# Antibody Fv designs against a peptidase S49 domain-containing protein

The target is a peptidase S49 domain-containing protein from a marine metagenome.

Target sequence: MPLRIRRRSSVTIVEIHGVIGNHVKIPEFSRLIDSVAGNQRLKALLLDIASPGGSATGSEVLYRAIYQVAEEKPVYAYVRRMGASDGYYLACAASKV

Starting Fv, numbered sequentially along each chain: VH: QVKLVESGGGVVQPGRSLRLSCEASGFTSSVSPDHWVRQAPGKGLEWVAVIFLKPSSKYYADSVKGRFTISRDNSKNTVFMQMDSLRAEDTAVYYCHRIEQSFEGLYLYWGQGTLVTVSS VL: DIQMTQSPSTLSASVGDRVTITCRASQFVAFVLAWYQQKPGKAPKLLIYKASTLQSGVPSRFSGSGSETHFTLTISSLQPDDVATYYCQEYLFYDVTFGQGTKVEIK

Co-folded model of the target and the binder:
Amino acid sequence: MPLRIRRRSSVTIVEIHGVIGNHVKIPEFSRLIDSVAGNQRLKALLLDIASPGGSATGSEVLYRAIYQVAEEKPVYAYVRRMGASDGYYLACAASKV
Amino acid sequence: QVKLVESGGGVVQPGRSLRLSCEASGFTSSVSPDHWVRQAPGKGLEWVAVIFLKPSSKYYADSVKGRFTISRDNSKNTVFMQMDSLRAEDTAVYYCHRIEQSFEGLYLYWGQGTLVTVSS
Amino acid sequence: DIQMTQSPSTLSASVGDRVTITCRASQFVAFVLAWYQQKPGKAPKLLIYKASTLQSGVPSRFSGSGSETHFTLTISSLQPDDVATYYCQEYLFYDVTFGQGTKVEIK
């Protein structure tokens, strides 16, 4: 599953697995992240990233969606596999508040 | 190079007010959330408040709600905490604490602390 | 609200002993946990972050393990310079919570 959501208590875990803009569908990701940003019962977002990369445009859209959450809630990322430049880019968004 | 510096501590009587400041320097970004953490003499660390980049995203410990107000002046890279209706149990060293994740790693920064003493 | 419970509250050991401090979270905190060393009159010093990652400049005798709700800090061979109070901190939630502290002493 390229995008999976899990909830542990008030924590949302989003698995981002596969090629951004292909396996990871941008509209689905955007809706998912917007639902987290709008839900005050969700206190934190964790990103579990396993991506070899993808489209630069798609990665930028995901970055901005993650950044919007980080402006108001804690966001942390775990990048599973080395060498994924878009994966590192998304993880950087988690730290920009 | 990178540091957080607290100021504004002092000795005051119960019911009075103090304003703490935390100046950040050496950071490439001032958008990370900032926390206040306090430590009463001989006691552990207690979270007090946080402010996120979005100004309405502020949160307080129950023990200080309604009495303390956290705020930020981004033009000065400074976070403030207005402490009103101070009580003896507010006596503590107050630390500014920043949690920042970047490509280079995770950074959990602390200032040196500023002492607030509330006593008759 | 989350509680972070450390064990033991006080620990006395000999130089060279292996020391283990535990931290339990009342809720899931994933890997988003730090360990600190604090000496009197000083701010907390970061030892471990992300549960098991050693901070730069921290001696390799310090290590961290665990995830989700159960975490440990280990000092493989206690040294005189390690006399301090140790704290765990979850930083997953916006109201970051600390353990109550473990005071480590040398016999």
């Amino acid at each position: 599953m390229p995008l999976r959501i899990r909830r542990r208590s008030s924590v949302t875990i989003v698995e981002i697995h596969g090629v951004i803009g292909n396996h990871v569908k941008i509209p689905e990701f955007s809706r998912l992240i917007d639902s987290v940003a709008g839900n005050q019962r969700l206190k934190a977002l964790l990103l579990d990233i396993a991506s070899p990369g993808g489209s630069a445009t798609g990665s930028e859209v995901l970055y901005r969606a993650i950044y919007q959450v980080a402006e108001e809630k804690p966001v942390y990322a775990y990048v599973r596999r080395m060498g994924a430049s878009d994966g590192y880019y998304l993880a950087c968004a988690a730290s920009k508040v | 190079q990178v540091k957080l510096v607290e100021s504004g501590g002092g000795v005051v009587q119960p019911g009075r007010s103090l304003r703490l400041s935390c100046e950040a320097s050496g950071f490439t970004s001032s958008v990370s959330p900032d926390h206040w953490v306090r430590q009463a003499p001989g006691k552990g660390l207690e979270w007090v408040a946080v402010i996120f980049l979005k100004p309405s995203s502020k949160y307080y410990a129950d023990s200080v709600k309604g009495r303390f107000t956290i705020s930020r002046d981004n033009s000065k890279n400074t976070v403030f905490m207005q402490m009103d209706s101070l009580r003896a149990e507010d006596t503590a060293v107050y630390y500014c604490h920043r949690i920042e994740q970047s490509f280079e790693g995770l950074y959990l920064y602390w200032g040196q602390g500023t002492l607030v003493t509330v006593s008759s | 609200d989350i509680q972070m419970t450390q064990s033991p509250s006080t620990l006395s050991a000999s130089v060279g002993d292996r020391v283990t401090i535990t931290c339990r979270a009342s809720q899931f905190v994933a890997f988003v946990l730090a360990w600190y060393q604090q000496k009197p009159g000083k701010a907390p010093k970061l030892l471990i972050y992300k549960a098991s990652t050693l901070q730069s400049g921290v001696p390799s005798r310090f290590s961290g393990s665990g995830s989700e709700t159960h975490f440990t800090l280990t000092i493989s061979s206690l040294q005189p310079d390690d006399v301090a109070t140790y704290y765990c901190q979850e930083y997953l939630f916006y109201d970051v919570t600390f353990g109550q502290g473990t005071k480590v002493e040398i016999k």

All structures and outcomes here are computed, and none is measured by experiment.

## VH CDR1 and VL CDR1 and CDR2

With VH V31T + VL F28L, the binder is predicted to hold the target less firmly. VH T31 touches target K96 just as valine does. VL L28 keeps target R8 but loses I13, a strand residue that phenylalanine reaches. The smaller side chain at VL 28 is a plausible cause, although the design does not separate the two mutations. The starting Fv remains the reference.

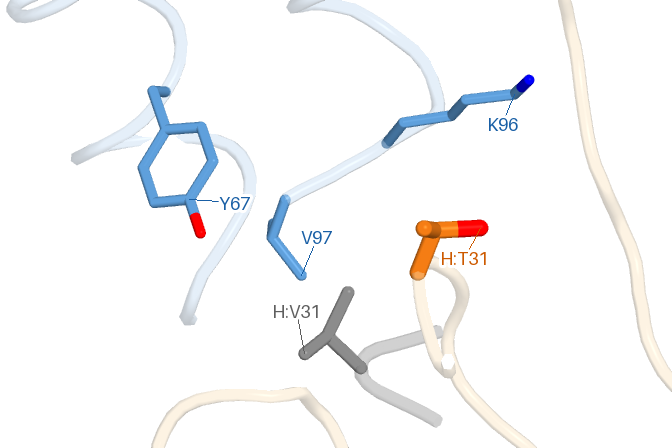
VH V31T, with the old side chain in gray, the new one in orange, and target Y67, K96 and V97 in blue. Dashes in these pictures mark polar contacts in a single prediction; the discussion ignores those that don't recur across predictions.

VL K50I, in CDR2, is likely an improvement. Lysine only grazes target A77, and isoleucine has no consistent partner in this model. Elsewhere, VH F103 picks up target Y63, while VH V31 leaves K96 and VH Q101 loses its packing and hydrogen bond with S95. Removing a charge beside a largely nonpolar surface may help, but the contacts give no clear explanation. This design becomes the reference.

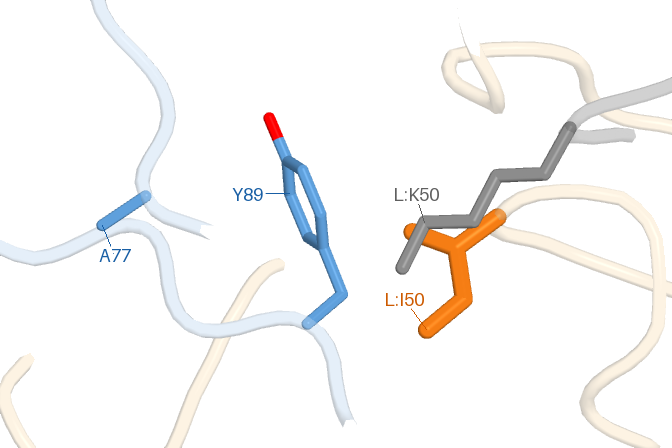
VL K50I beside target A77 and Y89.

VL F28W: predicted binding improves over the reference. Tryptophan keeps the contacts with target R8 and I13 and adds V11, so its larger ring system appears to cover more of this hydrophobic strand. VH Q101 also gains a hydrogen bond to the target A77 backbone, while VL L92 gives up A44 and Y76. The mutation is carried forward.

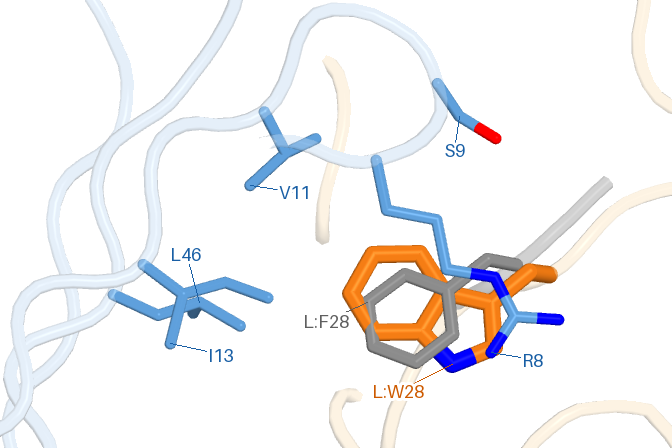
VL F28W with target R8, S9, V11, I13 and L46.

Per the model, VL W28P probably lowers affinity for the target. Proline touches only target R8, losing V11 and I13. VL L92 regains target A44, but the VH Q101 bond to A77 disappears. As with leucine earlier, a smaller residue seems unable to span the patch, and proline may also constrain the loop. The reference keeps VL W28.

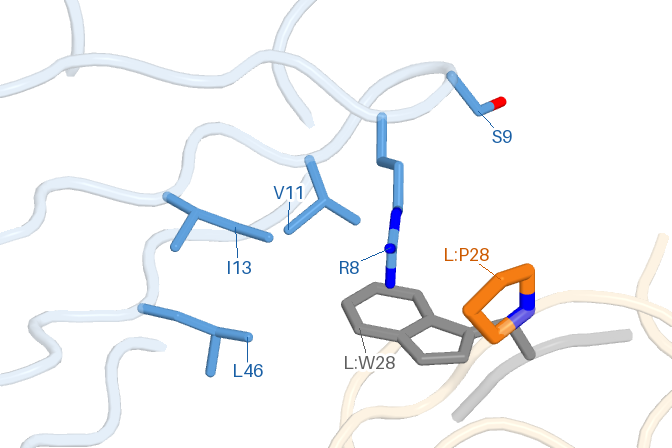
VL W28P with target R8, S9, V11, I13 and L46.

## VH CDR2 and VL CDR3

With VH K54R, the modelled binder holds the target about as firmly. Lysine already makes a backbone-to-backbone hydrogen bond with target E71 and a salt bridge with E72, at the acidic end of a helix. Arginine keeps both and adds packing and a salt bridge with E71. The extra ion pair brings no evident benefit, perhaps because water competes for these charges. VH K54 stays.

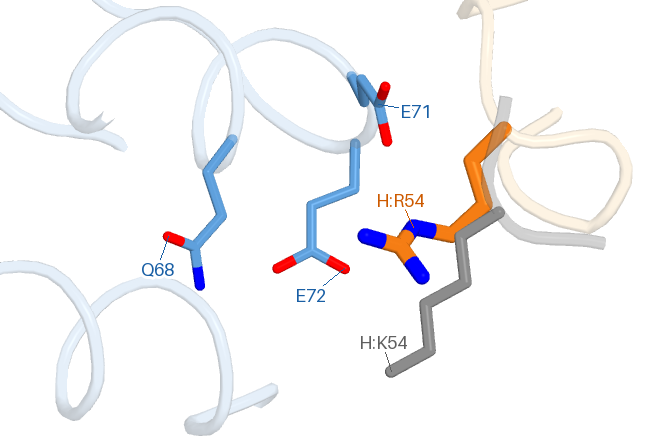
VH K54R near target Q68, E71 and E72.

VL L92Y is likely a large setback. Leucine in this CDR3 position rests against target V11 and L46. The tyrosine design yields no reliable placement on the target, so its contacts cannot be interpreted. A long ring with a polar tip may fit poorly here, but that is conjecture. The reference is unchanged.

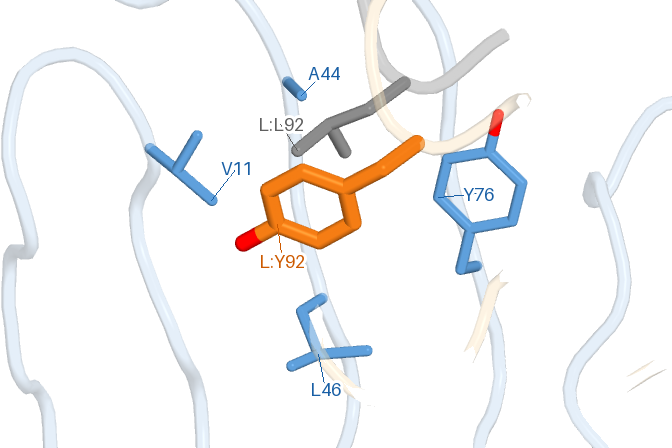
VL L92Y with target V11, A44, L46 and Y76.

VH S57L + VL L92I: predicted binding deteriorates sharply versus the reference. VH L57 touches target E72 as serine does, whereas VL I92 keeps V11 but loses L46. VL F93 gains target A44, VL Y94 loses P74, and VH F103 loses Y63. Together with the tyrosine result, this suggests that leucine's shape matters at VL 92, though the VH mutation may contribute. Neither is kept.

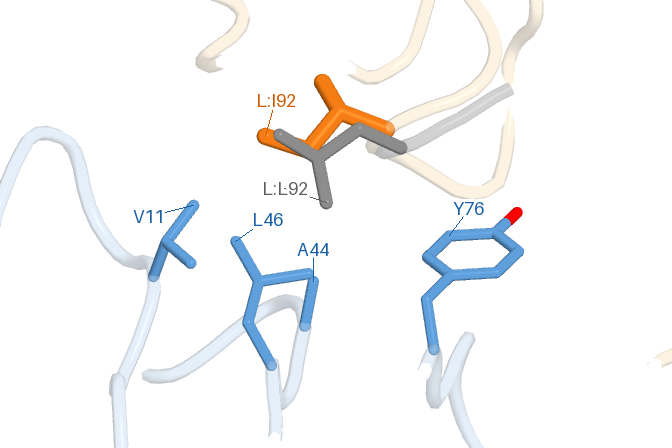
VL L92I with target V11, A44, L46 and Y76.

Per the model, VL Y91K probably reduces affinity. The backbone hydrogen bond to target Y76 survives, but the packing against that residue is gone. VH L106 also loses target Y76, and VH Q101 loses its bond to A77. The aromatic ring at VL 91 seems to help enclose target Y76 in a way that flexible, charged lysine cannot. Tyrosine stays.

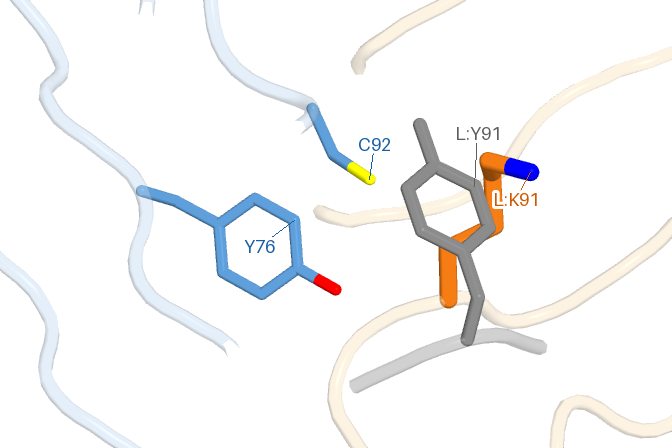
VL Y91K beside target Y76 and C92.

With VL F93R, the binder is expected to hold the target about as firmly as the reference does. Arginine retains the packing against target V11 and K43 and adds a hydrogen bond to S10. The pose moves: VL W28 reaches target L46, VL L92 reaches A44, and the VH Q101 bond switches from the backbone of A77 to that of V75. Meanwhile VH V31 loses target Y67 and VH L106 loses Y76. Gains and losses may cancel, and the mutation is not adopted.

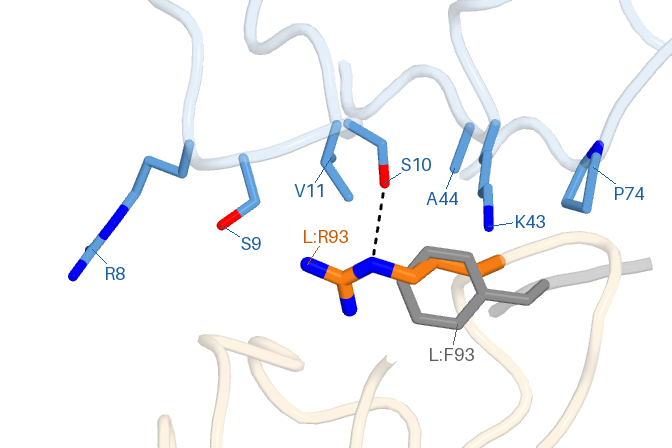
VL F93R among target S10, V11, K43, A44 and P74.

## Loops facing the target's helices and central strands

VH S57K + VL F31V is likely a wash. VH K57 touches target E72, like serine, without forming a salt bridge. VL V31 still contacts target Y78 despite being smaller than phenylalanine. Both positions appear tolerant, unless opposing effects mask each other. The reference stands.

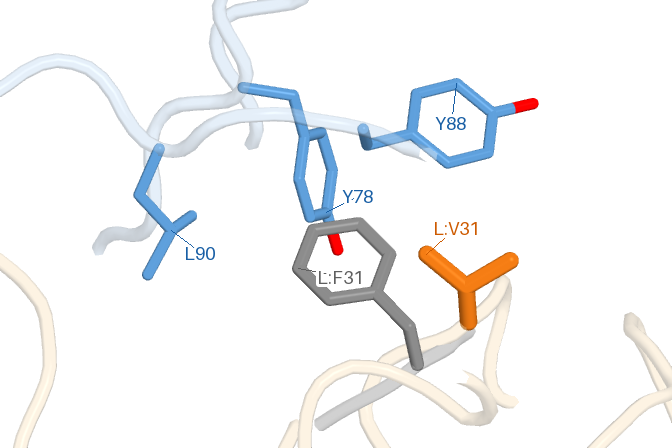
VL F31V near target Y78, Y88 and L90.

VH F103I + VL I50K: computed binding weakens versus the reference. In the current reference, VH F103 in CDR3 lies against target L62, Y63 and A94 and shares a backbone hydrogen bond with A94. Isoleucine contacts target Y88 and C92 instead. VL I50, which by now touches target L90 and A91, reverts to a lysine that only brushes A77. VH V31 regains target K96. The reversion undoes an earlier gain, so the decline cannot be assigned to VH 103 alone. Both mutations are dropped.

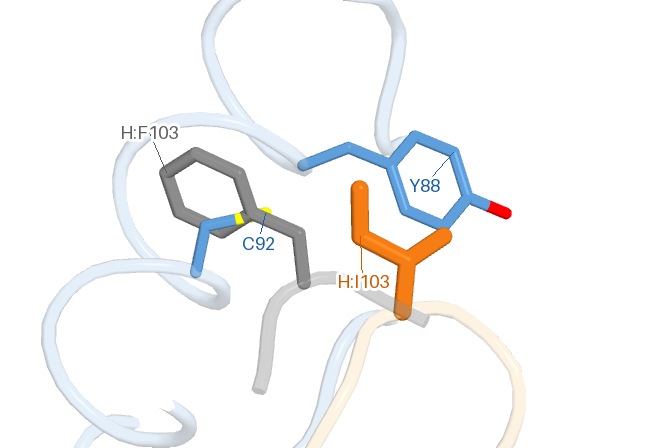
VH F103I, with the old binder laid onto the new pose, beside target Y88 and C92.

Per the model, VH F52P probably costs affinity. Phenylalanine in CDR2 spans target E71, E72, K73 and P74, where the helix runs into a loop, and proline makes no lasting contact. Neighboring VH L53 loses its backbone bond to target E71, VH S57 leaves E72, and VH Q101 loses its bond to A77. New contacts, including a salt bridge from VH K54 to target E71, apparently fail to compensate. VH F52 is retained.

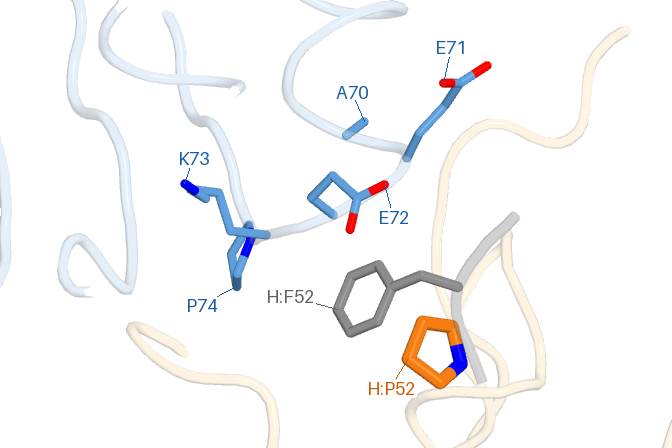
VH F52P with target A70, E71, E72, K73 and P74.

With VH F103M + VL I50L, the binder is predicted to hold the target more firmly. Methionine keeps target L62 and Y63, gives up the packing and backbone bond with A94, and adds S59 and V97. VL L50 contacts target A93 in place of L90 and A91. The binder repositions, and VL W28 adds target S9. A flexible, unbranched side chain may follow the helix surface better than a ring, but neither mutation is tested alone. Both enter the reference.

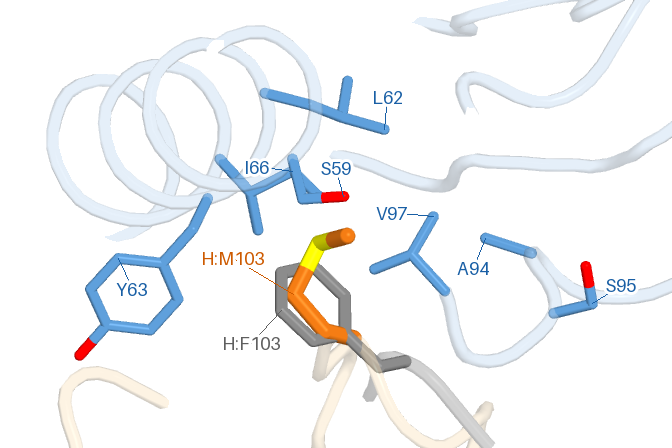
VH F103M among target S59, L62, Y63, A94 and V97.

## The CDR3 loops around target Y76

VL Y91K, now made on the updated reference, is likely a major setback. Lysine again keeps the backbone hydrogen bond to target Y76 and loses the packing. This time the pose changes: VH I99 leaves target Y76, and VH Q101 loses I66 and its bond to A77, while VL L50 gains Y89. Declines on two backgrounds suggest that the tyrosine ring supports the nearby VH contacts as well as its own. The mutation is discarded.

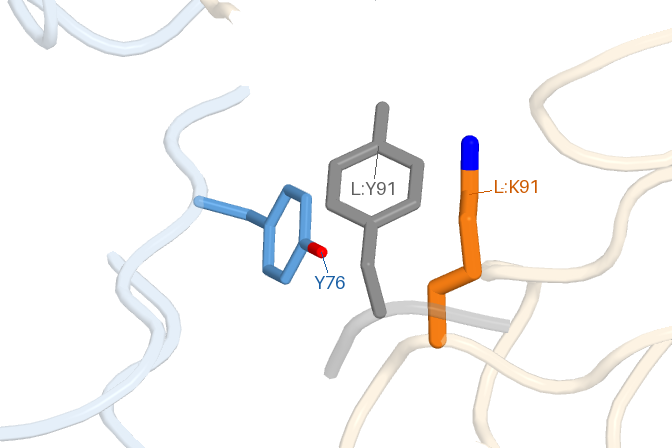
VL Y91K beside target Y76.

VH I99T + VL F93W: predicted binding falls far below the reference. Isoleucine at VH 99 rests on target Y76, whereas the smaller, more polar threonine finds no stable partner. VL W93 touches target V11 and K43, as phenylalanine does. In the altered pose, VL L92 gains target Y76, but VH Q101 loses I66 and both its packing and hydrogen bond with A77. The lost VH I99 contact is a plausible cause, though tryptophan's bulk could also displace the binder. Neither mutation is carried forward.

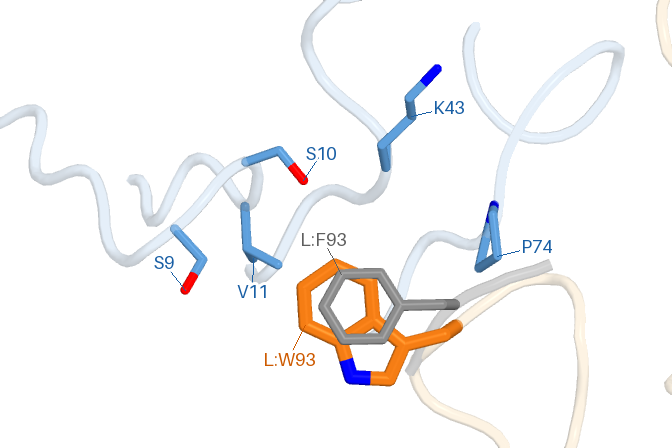
VL F93W with target S9, S10, V11, K43 and P74.

## The whole interface

The best design carries VH F103M + VL F28W + VL K50L relative to the start. It is predicted to bind far better than the starting Fv, and its interface is modelled with confidence.

Final Fv: VH: QVKLVESGGGVVQPGRSLRLSCEASGFTSSVSPDHWVRQAPGKGLEWVAVIFLKPSSKYYADSVKGRFTISRDNSKNTVFMQMDSLRAEDTAVYYCHRIEQSMEGLYLYWGQGTLVTVSS VL: DIQMTQSPSTLSASVGDRVTITCRASQWVAFVLAWYQQKPGKAPKLLIYLASTLQSGVPSRFSGSGSETHFTLTISSLQPDDVATYYCQEYLFYDVTFGQGTKVEIK

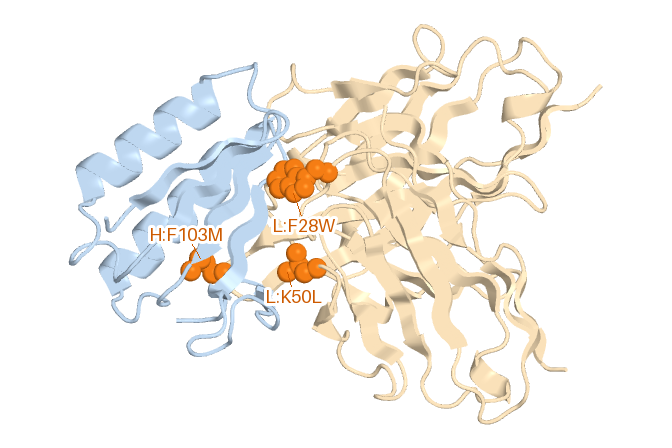
The final complex, with the target in pale blue, the binder in pale orange, and side chains that differ from the start as orange spheres.

The predictions favor a nonpolar enclosure for target Y76, formed by aromatic VL Y91 with VL V32, VH I99 and VH L106. Next to it, VH Q101 bonds to the target A77 backbone, a contact missing from many of the poorer designs. The target patch of V11, I13 and L46 is best served by a large aromatic at VL 28 and leucine at VL 92.

Along the target helix, the models favor a ring at VH 52, with backbone bonds from VH 53 and 54 to target E71. Lysine and arginine serve about equally at VH 54. Methionine at VH 103 and leucine at VL 50 are favored as a pair, and VL 50 fares better hydrophobic than as lysine.

The predictions argue against proline at VL 28 or VH 52, lysine at VL 91 and tyrosine at VL 92. Leucine at VL 28, isoleucine at VL 92 and threonine at VH 99 are also suspect, although each appears only alongside another mutation. Overall, well-fitted hydrophobic coverage accompanies the predicted gains, while an extra salt bridge or hydrogen bond from arginine brings none.